User: The target is a putative toxin component of a bacterial toxin-antitoxin system, from the PIN family.

Target sequence: MRVVIDTNILVSGSINPHGAPGRVVDAVLTEAVTVLYDDRIIGEYRDVLRRLKFGFNQGDVDALALFIETTGELAAVKGLDVVLPDPDDLAFLEVADAGSADGLVTGNPKHFKPVRGRHRVNIWRPADLLSRLH

Starting minibinder: PPGESEEERRRRLNEYYLRKYGELLEMIQPYLDRRVEFELRELEREGRLDGGARERAEAAKQEYLEEMVDNHARRHDLTPEVKRQLMEQVRR

Expert: Every structure and every effect on binding here is a model's prediction, with no assay behind it.

User: The first trial mutates the binder from Y to D at position 31. Is this variant a weaker or stronger partner for the target?

Expert: Weaker, by prediction. The mutation swaps an aromatic ring in the binder's first helix for a short acid. Neither version settles into a reliable pose, so contacts cannot explain the drop. The starting design remains the parent, the design each new trial builds on and is compared with.

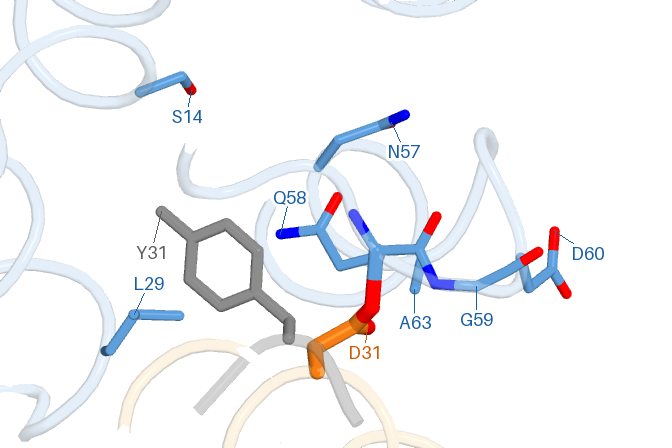
Y to D at binder position 31, with the old side chain gray, the new one orange and target residues, including L29, D60 and A63, blue. These views use one predicted model apiece and draw its polar contacts as dashes; the discussion ignores those that don't recur across predictions.

User: Does binding get worse or better with Y to F at position 31?

Expert: Much better, the model suggests. A well-defined pose appears, with the binder's F31 resting against the target's L29 and D60. Only a hydroxyl has been removed, so the site probably welcomes the ring but has no good place for a polar tip. This variant becomes the parent.

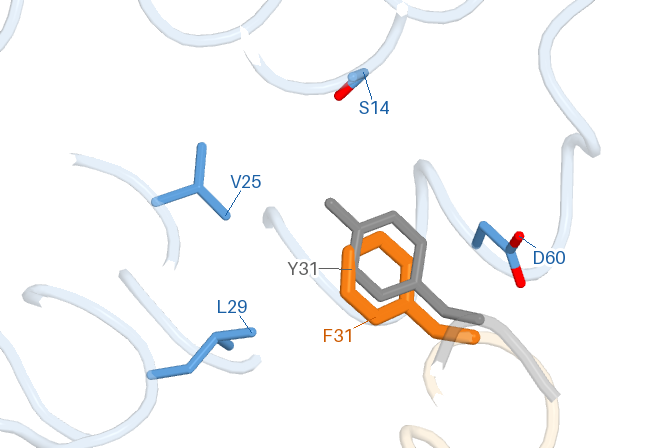
Y to F at binder position 31, with target S14, V25, L29 and D60.

User: Should R to M at position 34, together with M to T at position 68, be avoided?

Expert: Yes, predicted binding drops sharply. In the parent, R34 lies against the target's N57 and forms a salt bridge with its D60, while M68, in the binder's second helix, touches target T30 and F67. The variant has no dependable pose. Losing the charge or the long nonpolar side chain could each be responsible.

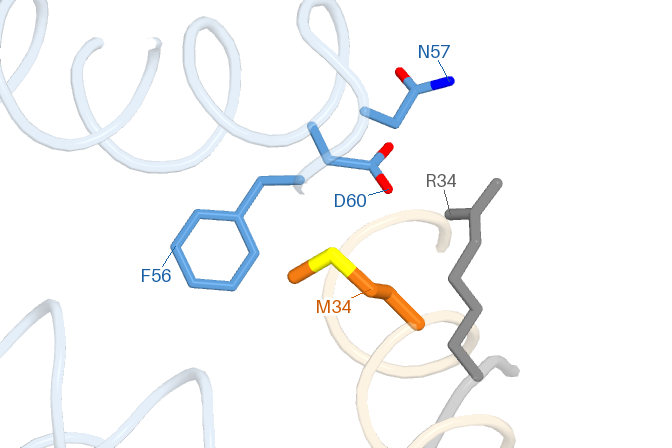
R to M at binder position 34, with target F56, N57 and D60.

User: What outcome would you anticipate from R to L at position 75?

Expert: A decline in predicted binding. The binder's R75, in the second helix, makes a salt bridge with target E31 and hydrogen bonds to target T34 and the backbone of T71. Leucine can only lean on that glutamate. A new contact between binder K20 and target T70 apparently does not make up for the lost polar interactions.

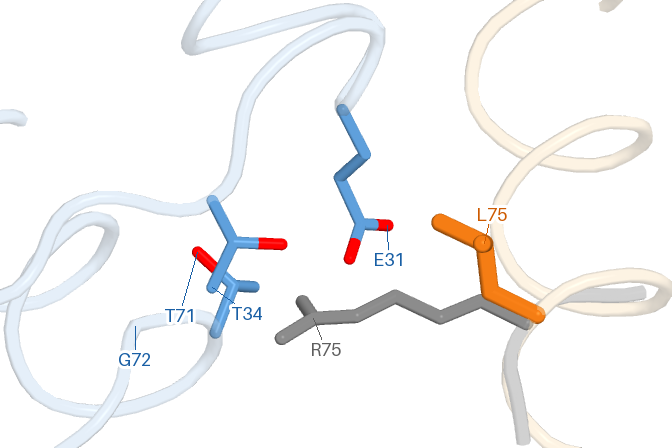
R to L at binder position 75, with target E31, T34, T71 and G72.

User: With H to Y at position 76, is the binder stronger or weaker than the parent?

Expert: Far weaker, as modelled. The binder's H76 only grazes target E31, yet with tyrosine the complex loses its defined pose. The larger ring may not fit, but so faint a contact does not really explain the result.

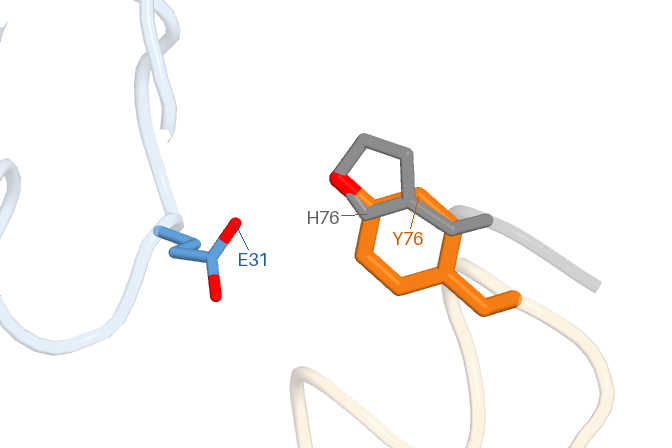
H to Y at binder position 76, with target E31.

User: Is F to A at position 31 expected to enhance or reduce affinity?

Expert: It is expected to reduce it greatly. Alanine removes the ring that sits against target L29 and D60, and no convincing pose remains. This suggests that the ring itself helps anchor the binder.

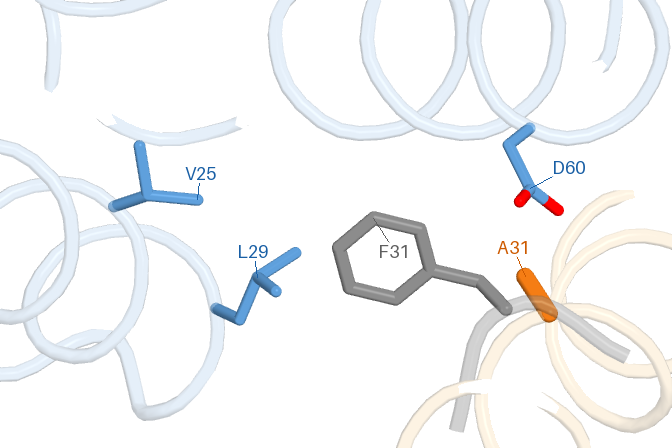
F to A at binder position 31, with target V25, L29 and D60.

User: Do A to V at position 57 and Y to F at position 64 make a weaker or stronger partner?

Expert: A much stronger one, the predictions indicate. Both sit in the binder's second helix, where position 57 has no lasting target contact before or after. F64 covers target D26, L29 and T30 as the tyrosine does, but gives up its hydrogen bond to D26. Binder R75 also loses its hydrogen bond to target T34.

The contacts show no obvious gain. Phenylalanine may be easier to bury, or valine may steady the binder, but neither is tested alone. Both mutations are carried into the new parent.

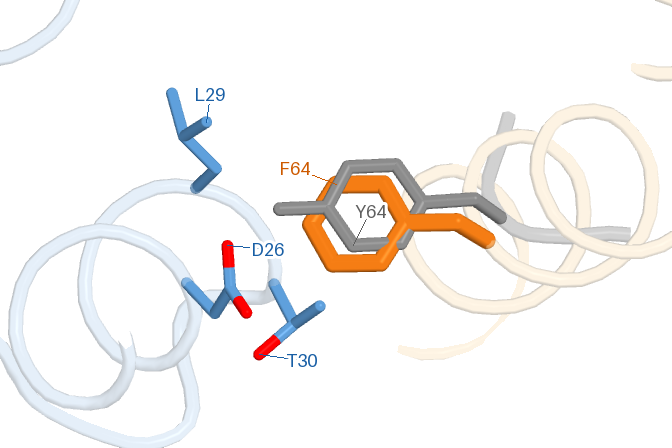
Y to F at binder position 64, with target D26, L29 and T30.

User: Does binding get worse or better with F to K at position 31?

Expert: Much worse, according to the model. Lysine still touches target D60, though without a salt bridge, and loses the contact with target L29. Binder R34 also stops packing against D60. Even beside an acid, this position seems to need nonpolar bulk more than positive charge.

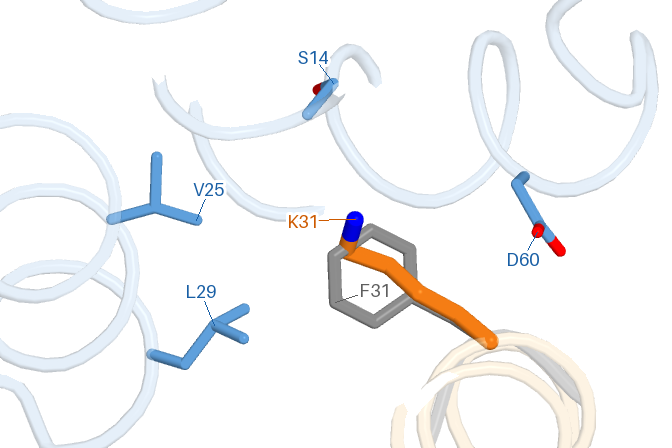
F to K at binder position 31, with target S14, V25, L29 and D60.

User: Should R to K at position 75 be avoided?

Expert: Not necessarily; it is predicted to be about neutral. Lysine keeps the salt bridge to target E31 and the hydrogen bond to the backbone of target T71, and adds packing on E31 and a hydrogen bond to target T34. Given the decline with leucine, a long, positively charged side chain seems to be what counts. The parent keeps R75.

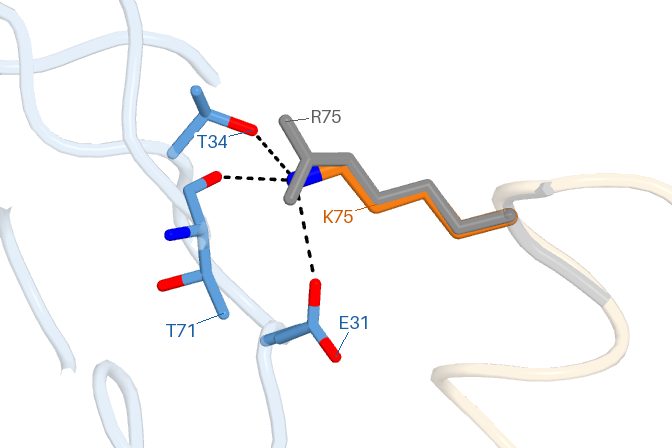
R to K at binder position 75, with target E31, T34 and T71.

User: What would you anticipate from E to D at position 39?

Expert: Essentially no change in computed binding. Either acid, at this site in the binder's first helix, hydrogen bonds to H18 in a target loop, so the shorter reach appears sufficient. E39 stays.

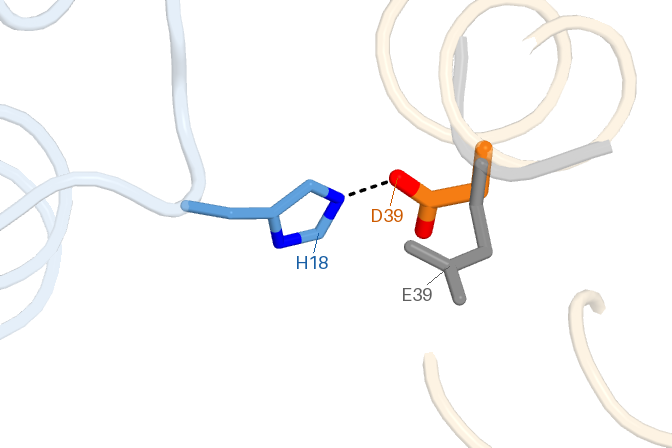
E to D at binder position 39, with target H18.

User: Which describes F to Q at position 31 combined with F to L at position 38: a stronger binder than the parent, or a weaker one?

Expert: A far weaker one, by prediction. In the parent, F31 meets target L29 and D60, and F38, two helical turns along, lies on target P17 and H18. With both rings gone, the model finds no reliable pose. Position 31 is already sensitive on its own, so this says little about leucine at 38.

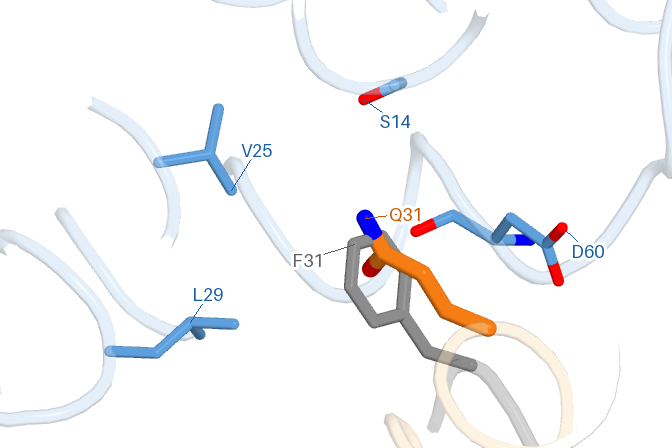
F to Q at binder position 31, with target S14, V25, L29 and D60.

User: Is R to N at position 34, with N to L at position 71, expected to enhance or reduce affinity?

Expert: It is expected to reduce it substantially. Binder N34 touches target F56 in place of N57 and D60, and the salt bridge is gone. Binder L71 rests on target T30 but cannot hydrogen bond to its backbone as asparagine does.

The pose also shifts. Binder M27 and I28 pick up target F67, which binder Y21 leaves, and binder L24 trades target L66 for T71. M27 also loses target A63. The two polar links may help hold the binder in register, though their roles cannot be separated here.

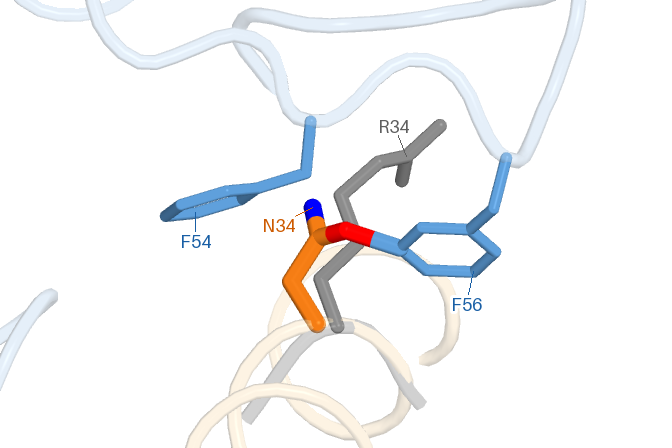
R to N at binder position 34, with target F54 and F56 and the old binder laid onto the new pose.

User: Does L to A at position 24 make a weaker or stronger partner?

Expert: Neither, in the model. The binder's L24, in the first helix, contacts L66, F67 and T70 on a target helix. Alanine loses L66 but keeps the others, and binder Y21 gains a contact with target T71, which may compensate. The parent retains L24, though its bulk looks dispensable.

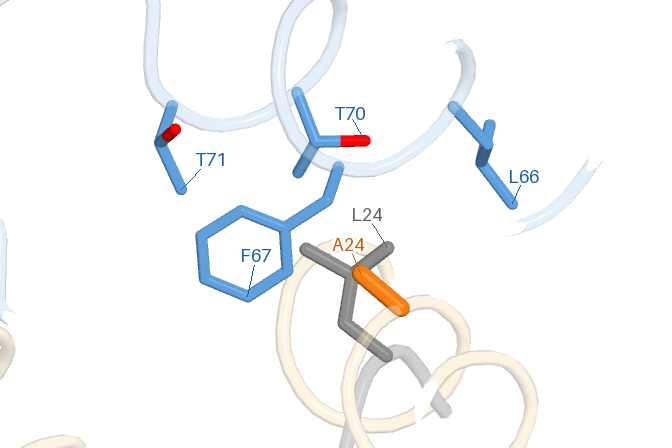
L to A at binder position 24, with target L66, F67, T70 and T71.

User: Does binding get worse or better with F to M at position 31 plus H to S at position 72?

Expert: Much worse, the prediction says. Binder M31 still touches target L29 and D60, and binder S72 keeps the histidine's hydrogen bond to target E31 but not its packing. Binder R75 gains contacts with target E31 and T34, while binder Y21, I28 and R35 stop packing on target F67, L29 and P17, respectively. Replacing the rings may loosen the wider interface, but either mutation could be the cause.

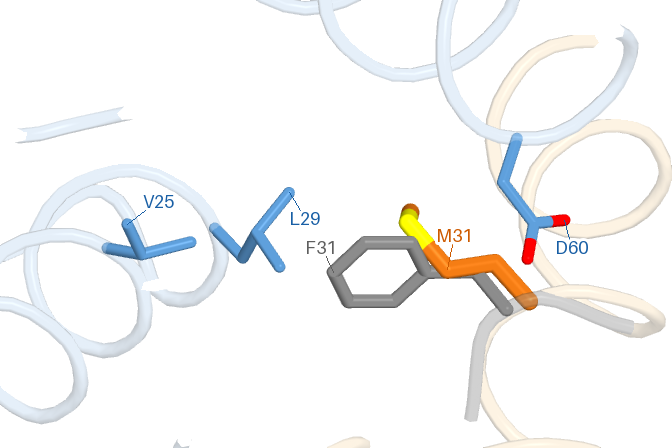
F to M at binder position 31, with target V25, L29 and D60.

User: Should E to P at position 15 be avoided?

Expert: Not necessarily; modelled binding is about the same. Neither residue makes a persistent contact with the target. Proline usually disturbs a helix, and this site is in the binder's first, so the result is no assurance about folding. The mutation is not kept.

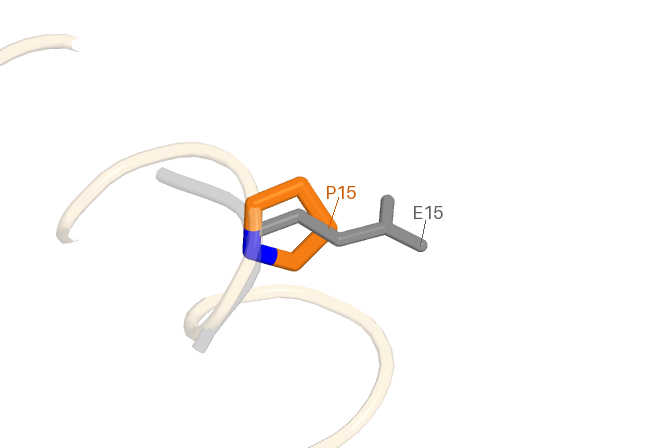
E to P at binder position 15, with no target residue close enough to draw.

User: What would you anticipate from R to H at position 34 along with M to I at position 68?

Expert: A steep decline in predicted binding. Binder H34 loses the salt bridge to target D60 and the contact with N57, touching target F56 instead. Binder I68 keeps target L29 but loses T30 and F67. Among other changes, binder F31 leaves target D60 and picks up S14 and V25. Histidine is shorter than arginine and mostly uncharged, and isoleucine lacks methionine's reach, so both plausibly contribute.

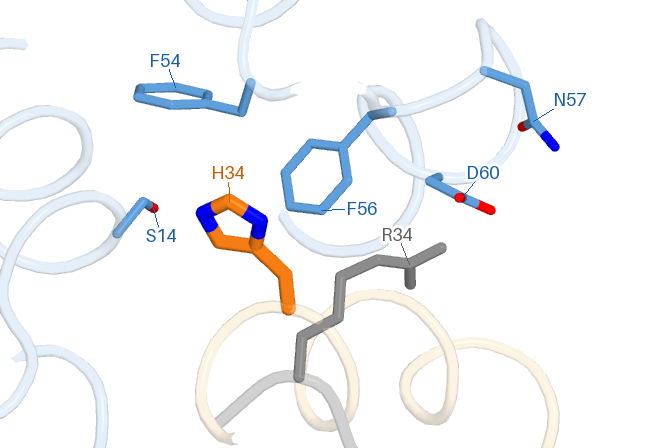
R to H at binder position 34, with target S14, F54, F56, N57 and D60.

User: With L to F at position 24 and R to Y at position 75, is the binder stronger or weaker than the parent?

Expert: Much weaker, as computed. Binder F24 keeps leucine's contacts with target L66, F67 and T70. Binder Y75 merely brushes target E31 and T34, without the salt bridge or backbone hydrogen bond. Binder R34 and M68 also stop packing on target D60 and F67, respectively. The lost charge fits the earlier results at 75, but crowding by F24 cannot be excluded.

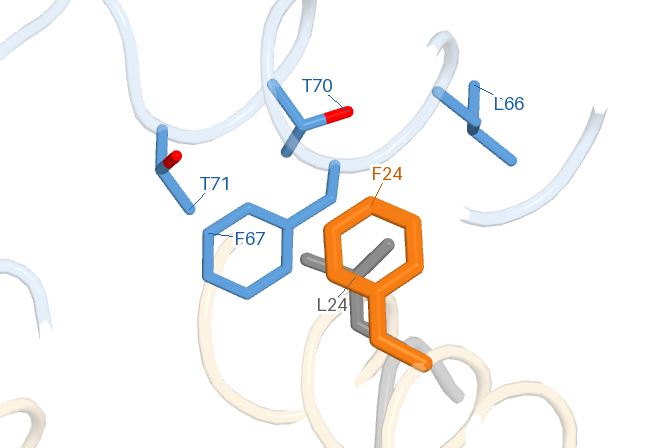
L to F at binder position 24, with target L66, F67, T70 and T71.

User: Is E to D at position 88 expected to enhance or reduce affinity?

Expert: It is expected to do neither. The site is in the binder's third helix, where neither acid holds any contact with the target, and the charge is unchanged. The parent stays as it is.

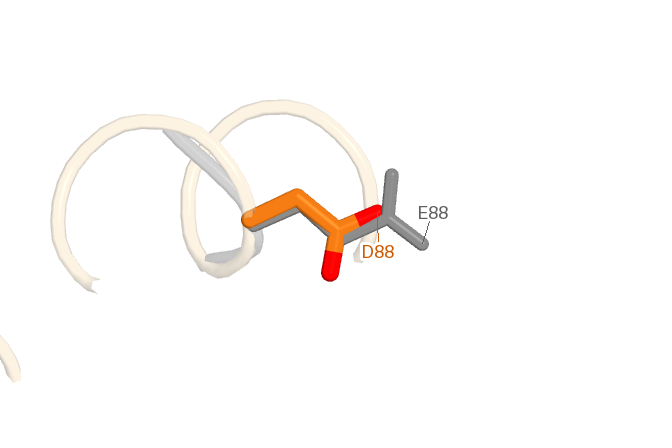
E to D at binder position 88, with no target residue close enough to draw.

User: Does K to E at position 20 make a weaker or stronger partner?

Expert: Apparently neither, going by the prediction. The binder's K20, in the first helix, touches target T70, and glutamate loses that contact. Since even reversing the charge matters little, the contact is probably peripheral. K20 stays.

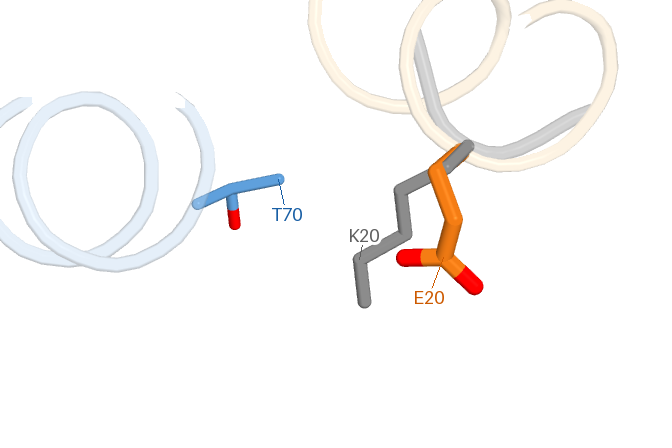
K to E at binder position 20, with target T70.

User: Which design comes out best, and what does this target want from a binder?

Expert: The best carries Y to F at position 31, A to V at position 57 and Y to F at position 64. It is predicted to bind far better than the starting design, with a confidently modelled interface.

Final sequence: PPGESEEERRRRLNEYYLRKYGELLEMIQPFLDRRVEFELRELEREGRLDGGARERVEAAKQEFLEEMVDNHARRHDLTPEVKRQLMEQVRR

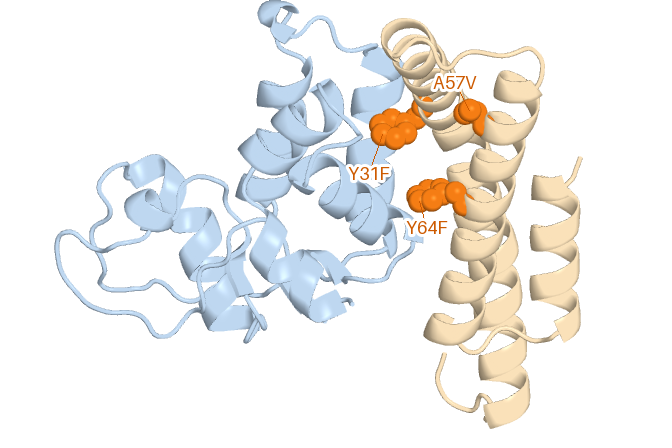
The whole final complex, with the target pale blue, the binder pale orange and the side chains that differ from the start as orange spheres.

The predictions favor a nonpolar core against the target's helices, built around L29. The clearest requirement is phenylalanine at binder position 31, where tyrosine, small residues and charged residues all fare worse. Binder I28, F64 and M68 share that patch, although the support for F64 comes only in combination with V57. Binder Y21, L24 and M27 extend the packing along the target helix from A63 to T70, and binder F38 covers target P17 and H18.

Around this core, the predictions favor positive charges facing the target's acids. Binder position 75 takes arginine or lysine opposite target E31. Binder R34 pairs with target D60, and every variant replacing it does much worse, though each carries a second mutation. Binder R35 pairs with target D26 but is untested.

There is room for alanine at binder position 24, either acid at 39, and the changes tried at 15, 20 and 88. The models argue against losing the ring at 31, an uncharged residue at 75 and tyrosine at 76, and suggest caution in replacing R34, F38, M68, N71 or H72.